# Mutating a helical minibinder against TsaE

The target is the bacterial tRNA threonylcarbamoyladenosine biosynthesis protein TsaE.

Target sequence: MKYMSKSDNETVMLGKRLGSILKGGDAVALSGPLGSGKTWLTKGIGIGLGVDPDEVISSPSFSLVNEYQGRCLLYHIDLYRLDKLNDIALLGLDDYFHENSAVVVEWSERSPGLFPPGYISIRIEITGDNTRSIEINSDDPDTLERLEKGFI

Starting binder: MELEELRAENLELNEAARAAATPEERRIARRALTRLGVVLIDPSDASNARFIEAAIELLERNPGSDLMRRLLRHARRIREYYRRVHQ

Backbone model:
């Protein structure tokens, strides 16, 4: 599934639509270059999950993992600063993937073995000054159907 | 040597956190240990001081249990080790 965004606000609104269909056990792998809008999309996901609108969802690059409460727990993980680490097993990141939590991972290509089967992959490409191409996919047919219904 | 001991204790405490008395304590411990783990992977990186302080602040806001006290003591040992590496 491929979408175009023409502004930061449109990226947030796309994230909100995605967040409205997420549930505990879902995992989202975000990839794309710096400045592509991964954190804007994650902010939208938080809103769609029902995270308190007074919460500030920002990049957790120095806190690594932030926790928010919506319909389920939301873990926001940013692997930006872990680009040269070869023993990330010490971080225990697999413990965040739980039936009672949704997990969004920015810079997900840095931990390709992290994700459970059927995870949602999102690739953001910069196509212009304010335009982005956002591709959403999963190898699980039930997850794809849920995504398609949520975007109609 | 000291680094190896700190890494081993971080892993032991991560395991102990899975048996925490409450789900809230498990979530707090997990996040604190994740932040400390970043430091223990590469203690030479001067920018990682923020992860130590973020872990200590989280643990200080959530005192009381034996697990939380062990975690705070561990975090402070990592901070002392980190300070020596950077002096």
């Amino acid at each position: 599934m491929k979408y175009m965004s023409k502004s930061d606000n449109e990226t947030v609104m796309l994230g909100k639509r995605l967040g409205s269909i997420l549930k505990g056990g879902d995992a989202v792998a975000l990839s794309g270059p710096l400045g592509s809008g991964k954190t804007w999309l994650t902010k939208g996901i938080g809103i769609g999950l029902g995270v308190d609108p007074d919460e500030v969802i920002s990049s957790p690059s120095f806190s690594l993992v932030n926790e928010y409460q919506g319909r389920c727990l939301l873990y926001h993980i940013d692997l930006y600063r872990l680009d040269k680490l070869n023993d990330i097993a010490l971080l225990g990141l697999d413990d965040y993937f739980h039936e009672n939590s949704a997990v969004v991972v920015e810079w997900s290509e840095r931990s390709p073995g992290l994700f459970p089967p059927g995870y949602i992959s999102i690739r953001i490409e910069i196509t212009g000054d304010n335009t982005r191409s956002i591709e959403i996919n999963s190898d699980d047919p039930d997850t794809l159907e849920r995504l398609e219904k949520g975007f109609i | 040597m000291e680094l190896e001991e700190l890494r081993a204790e971080n892993l032991e405490l991560n395991e102990a956190a899975r048996a925490a008395a409450t789900p809230e304590e498990r979530r707090i411990a997990r996040r604190a240990l994740t932040r400390l783990g970043v430091v223990l992977i590469d203690p030479s990186d001067a920018s990682n001081a923020r992860f130590i302080e973020a872990a200590i602040e989280l643990l200080e806001r959530n005192p009381g249990s034996d697990l939380m006290r062990r975690l705070l003591r561990h975090a402070r040992r990592i901070r002392e080790y980190y300070r020596r590496v950077h002096q």

Every complex here is a computed model, and every binding outcome is a prediction rather than a measurement.

## Helix 2 and neighboring helix 3

Round 1 tries R27F on binder helix 2, replacing an arginine that forms a salt bridge with the target's E67. Predicted binding weakens relative to the reference, meaning the best design so far, which remains the starting sequence. The variant cannot be placed reliably on the target, so I can only infer that it misses the charge pair.

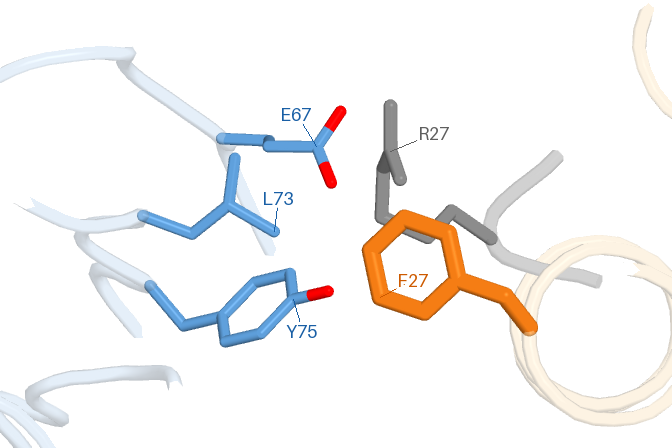
R27F near target E67, L73 and Y75, with the old side chain in gray, the new one in orange and target residues in blue. Each close-up shows one of several predicted models, with close polar atoms joined by dashes; some don't hold up in repeat predictions, and the text doesn't count them.

Round 2 tests R35A/V38R. R35 hydrogen bonds to the backbone of target S63 and V65, while V38 rests against target L82 and L91. The result is a tighter predicted binder, which becomes the reference. A35 makes no lasting contact, and R38 lies against target L64 and L82, plausibly using its long hydrocarbon stem. Elsewhere, binder L11 and N14 pick up target A89, binder R26 pairs with target D95, and binder F51 loses target L64. Neither mutation can be credited alone.

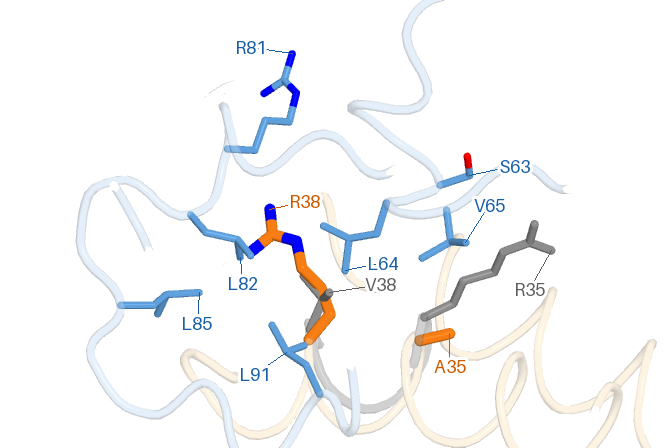
R35A/V38R with target S63, L64, V65, R81, L82, L85 and L91.

Round 3 makes N48L on helix 3, where the asparagine has no persistent contact with TsaE. In the modeled complex, the variant binds more favorably than the reference, and the mutation is kept. The leucine has no stable partner on the target either, so contacts do not explain the gain.

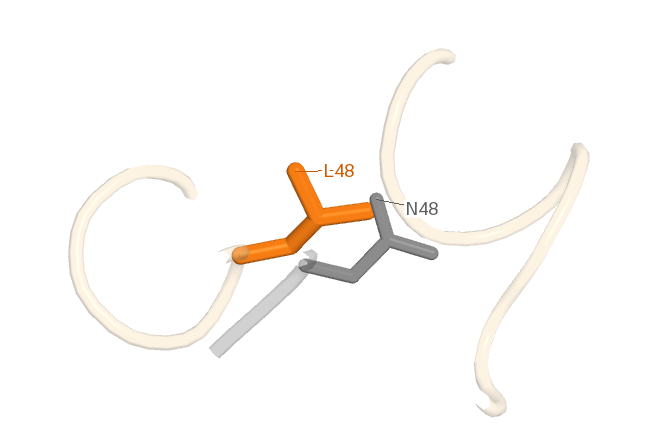
N48L, with no target residue near enough to draw.

## The face against target L91 and Y96

Round 4 tries T34M in helix 2. The threonine sits against target L64 and Y96, hydrogen bonding to that tyrosine and to the backbone of target L91. According to the prediction, methionine makes the binder far worse at holding the target, so T34 stays. No dependable pose emerges. Methionine is longer and has no hydroxyl, which probably suits this hydrogen-bonded site poorly.

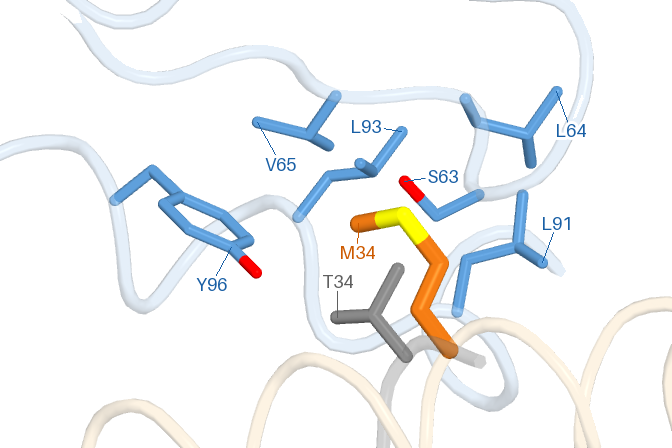
T34M with target S63, L64, V65, L91, L93 and Y96.

Round 5 tests R30I/R31H. R30 hydrogen bonds to the backbone of target L91 and G92 and lies along target D95 and Y96, while R31 pairs with target E67. Computed binding weakens, and the reference stands. I30 still touches target D95 and Y96, but its side chain cannot donate hydrogen bonds. H31 hydrogen bonds to target E67 and touches target Y75. Binder N14 also loses its bonds to the target backbone, and binder R18 its bridge to target D94. These polar losses may be the cause, though either mutation could be responsible.

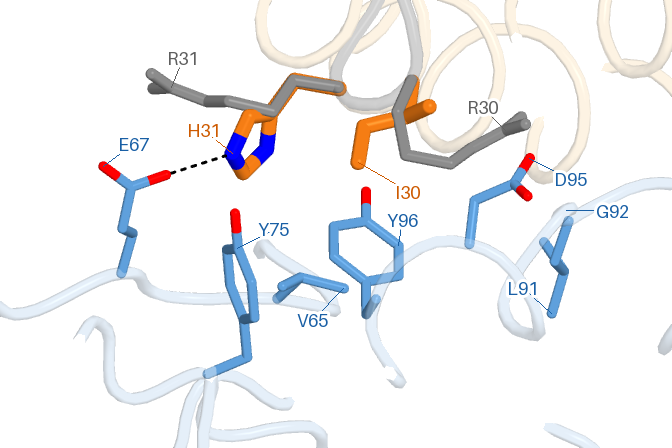
R30I/R31H with target E67, Y75, L91, G92, D95 and Y96.

Round 6 makes R30K alone, keeping the charge of that backbone-binding arginine. The resulting binder is predicted to be far looser than the reference and is dropped. K30 still meets target D95 and Y96 but loses the hydrogen bonds to target L91 and G92. The links from binder N14 to target A89 and from binder R26 to target D95 also go. Charge alone seems insufficient, perhaps because arginine's branched tip can reach several acceptors at once.

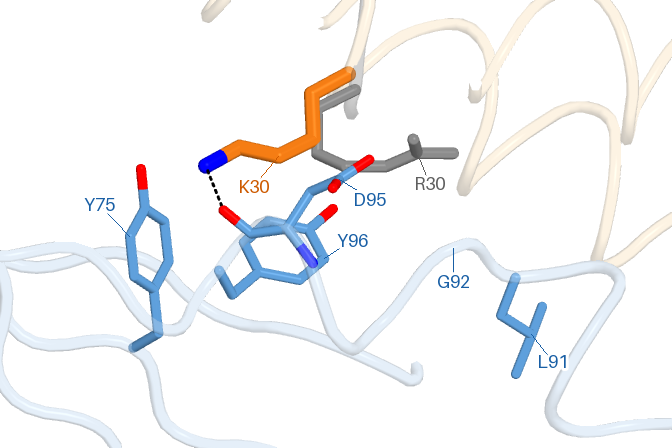
R30K with target Y75, L91, G92, D95 and Y96.

Round 7 tries L11A/R30K, combining the same lysine with a trim of the helix 1 leucine that covers target A89 and L90. In the model, this variant binds far less favorably, and neither change is kept. Its placement is uncertain. Since R30K is already very costly alone, this says little about L11A.

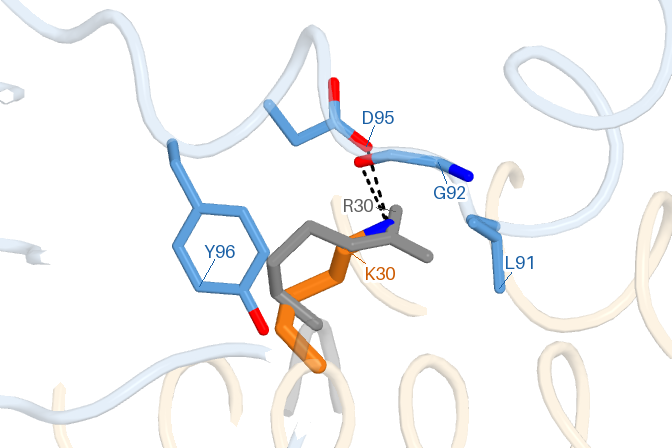
R30K from the L11A/R30K pair, with target L91, G92, D95 and Y96.

Round 8 tests T34A/R50E. T34 bonds to target L91 and Y96, and R50 on helix 3 bonds to the backbone of target F62. The pair is predicted to make the binder much worse at holding TsaE and is discarded. There is no trustworthy pose to inspect. Losing the threonine hydroxyl would fit round 4, but the charge reversal may also contribute.

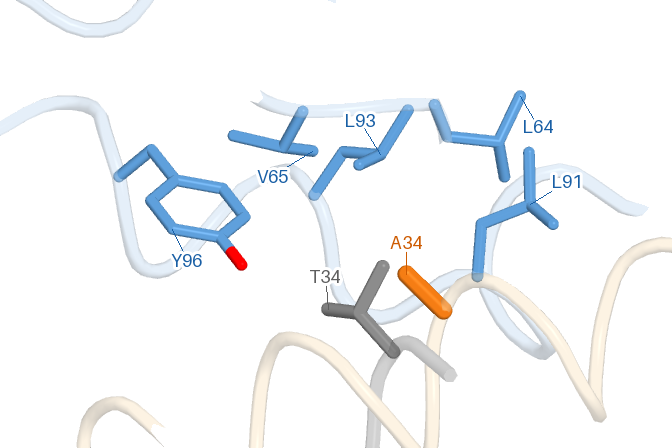
T34A with target L64, V65, L91, L93 and Y96.

## Helix 2 along the target's leucines

Round 9 makes G37A/R38K. G37 only grazes target L90 and L91, while R38 leans on target L64 and L82. Predicted binding weakens sharply, leaving the reference in place. A37 now presses against target L90 and L91, and binder N10 also reaches that L90, but K38 merely brushes target F62 and L91. Lost arginine packing could be to blame, or the added methyl could nudge the helix out of position.

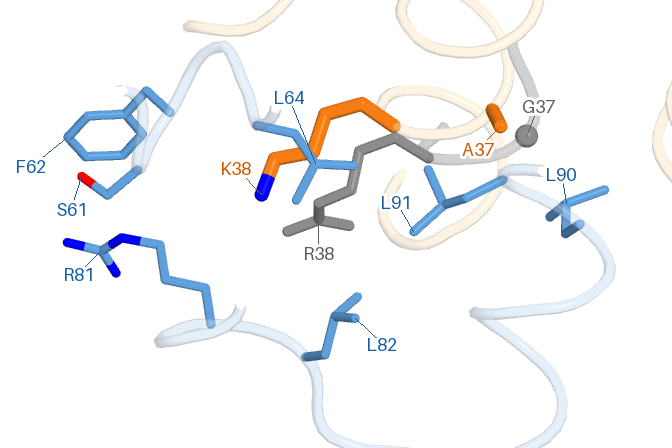
G37A/R38K with target F62, L64, R81, L82, L90 and L91.

Round 10 tries I41K, replacing an isoleucine nestled against target D87, L90 and L91. The result is a far looser binder in the prediction, so I41 stays. The model finds no convincing arrangement. Despite the nearby aspartate, putting a charge among leucines probably costs more than it returns.

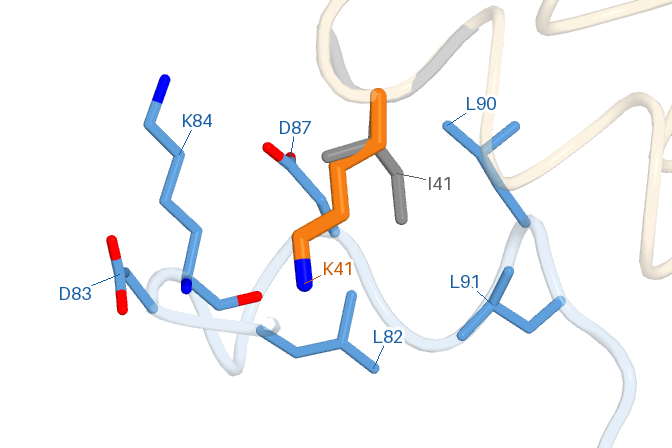
I41K laid onto the earlier design's pose, with target L82, D83, K84, D87, L90 and L91.

Round 11 tests T34W, again replacing the threonine bonded to target L91 and Y96. The modeled variant binds far less favorably than the reference and is set aside. Its pose is unresolved. Bulk may hurt, but the explanation shared with the methionine and alanine variants is the loss of a small, well-placed hydroxyl.

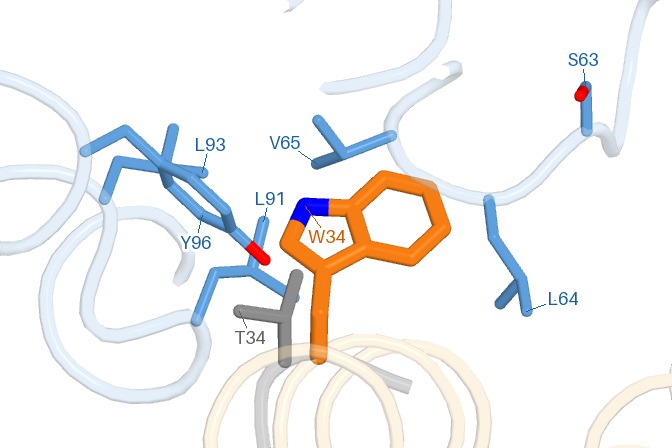
T34W with target S63, L64, V65, L91, L93 and Y96.

## Helices 4 and 1

Round 12 makes L71I/Y82H on binder helix 4, where neither original residue keeps contact with the target. According to the prediction, the binder becomes better at holding TsaE, and both mutations carry forward. Neither new residue engages the target consistently, so the contacts give no reason for the gain or clue to which change matters.

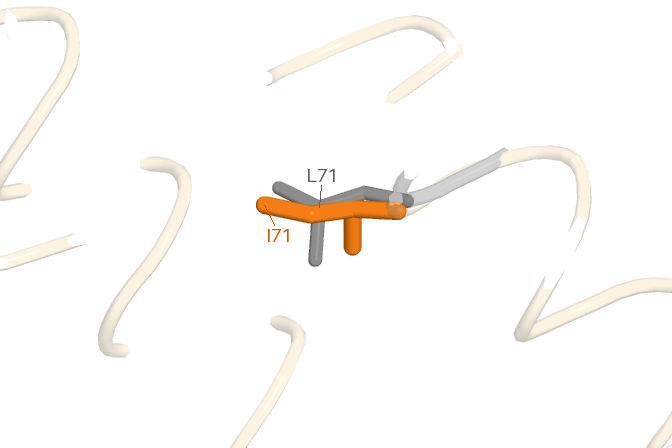
L71I, with no target residue within drawing range.

Round 13 tries R18K on helix 1, where the arginine forms salt bridges with target D94 and D95. Computed binding improves, making this the reference. K18 keeps the bridge to target D94 and still rests on target D95, while binder R30 gains a backbone hydrogen bond to target Y96. A shorter cation apparently suffices here, unlike at binder position 30.

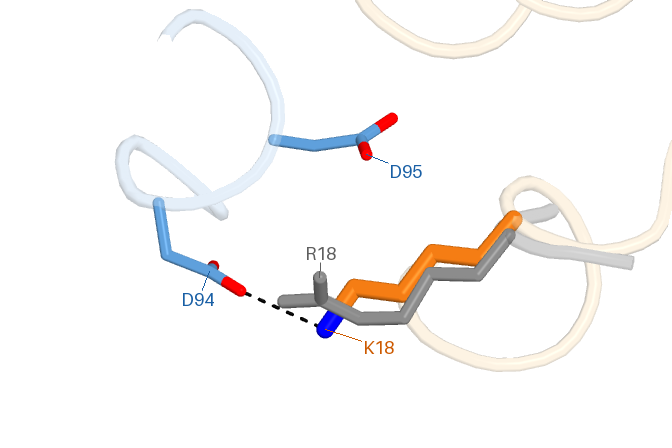
R18K with target D94 and D95.

## The middle and start of helix 2

Round 14 tests L33Y, at a leucine that only skims target L90. The resulting binder is predicted to be far looser, so L33 is retained. With no reliable pose, contacts cannot explain this, though a larger, more polar ring might crowd the interface or disturb the binder's fold.

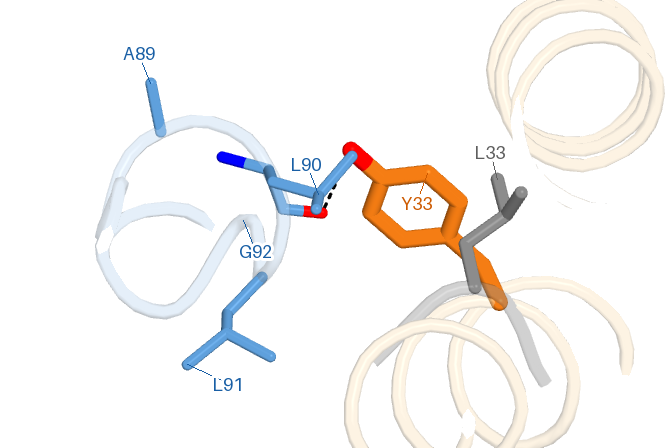
L33Y with target A89, L90, L91 and G92.

Round 15 makes L11V/T34K. L11 covers target A89 and L90, and T34 still bonds to target L91 and Y96. In the calculation, the variant binds far less favorably and is rejected. It cannot be positioned with confidence, like every other variant lacking T34. That points toward the lysine, without clearing L11V.

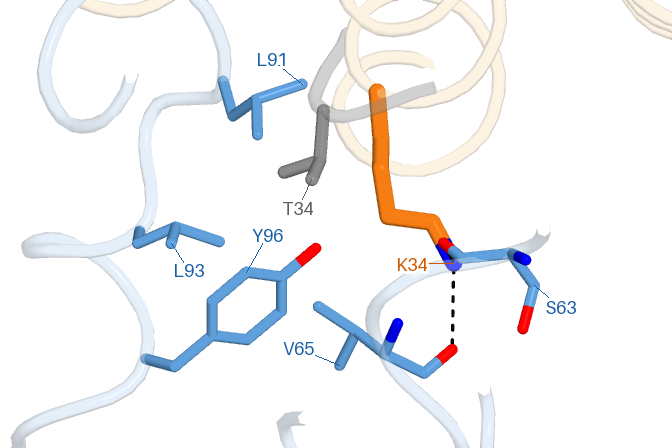
T34K with target S63, V65, L91, L93 and Y96.

Round 16 tries R31L, replacing an arginine paired with target E67. The prediction has the binder holding the target better, and the mutation joins the reference. L31 settles against target Y96, and binder A35 now touches target F62. Nonpolar contact with these rings plausibly outweighs the lost salt bridge, especially as binder R27 still pairs with target E67.

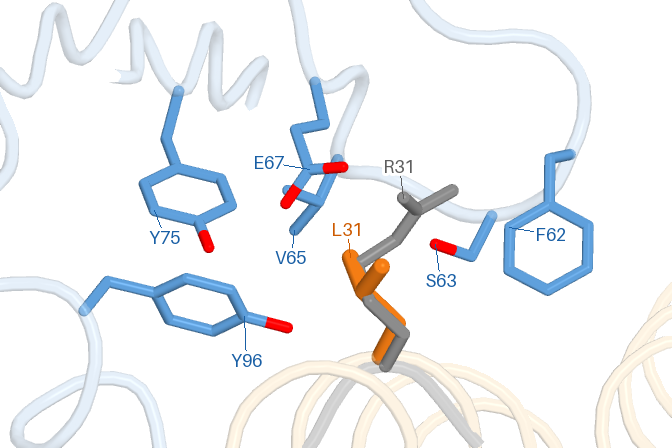
R31L with target F62, S63, V65, E67, Y75 and Y96.

Round 17 tests I28L, at an isoleucine with no sustained target contact. Predicted binding is essentially unchanged, and the reference keeps I28. The leucine gains no regular partner, as might be expected of a conservative swap outside the contact surface.

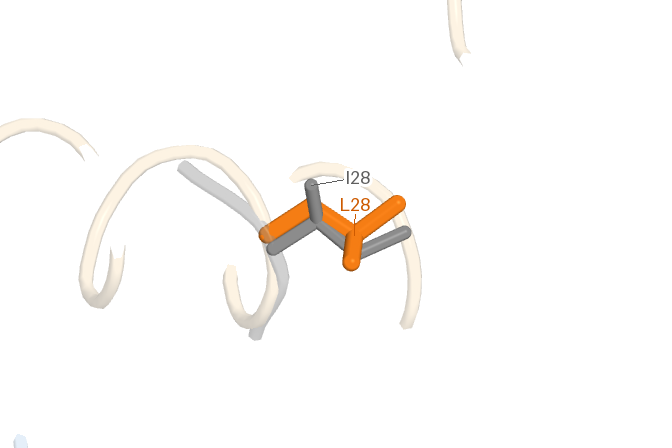
I28L, with no target residue close enough to show.

## The interface as a whole

The best design comes from round 16 and carries R18K/R31L/R35A/V38R/N48L/L71I/Y82H. It is predicted to bind far better than the start, with a confidently modeled interface.

Final binder: MELEELRAENLELNEAAKAAATPEERRIARLALTALGRVLIDPSDASLARFIEAAIELLERNPGSDLMRRILRHARRIREYHRRVHQ

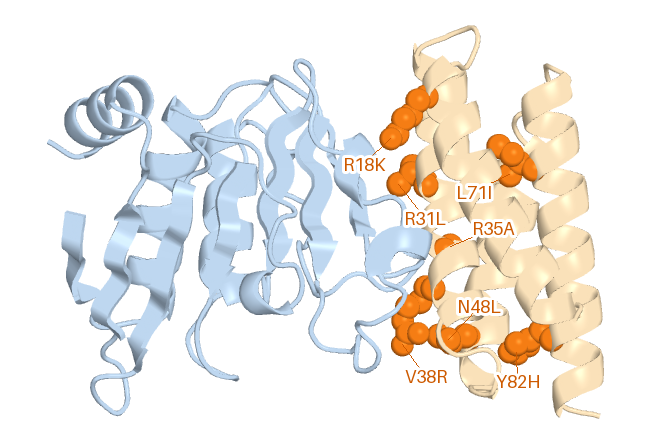
The final complex, with the target in pale blue, the binder in pale orange and side chains that differ from the start as orange spheres.

The predictions favor a helix 2 that combines specific hydrogen bonds with nonpolar packing. That means threonine at binder position 34, bonded to target Y96 and the L91 backbone, and arginine at 30, which in the final model engages target Y75, D95 and Y96. Around them, they favor isoleucine at 41 against the target's leucines and leucine at 31 against target Y96. A35 with R38 is supported only as a pair.

Toward the target's acidic residues, the models favor positive partners: binder R27 for target E67 and binder K18 for target D94. Binder R26 pairs with target D95 and binder L11 covers target A89 and L90, though neither is tested alone. The gains from N48L and L71I/Y82H suggest that positions outside the contact surface matter too. The predictions argue against replacing T34, swapping R30 for lysine, putting lysine at 41, or introducing the aromatic rings tried at 27 and 33.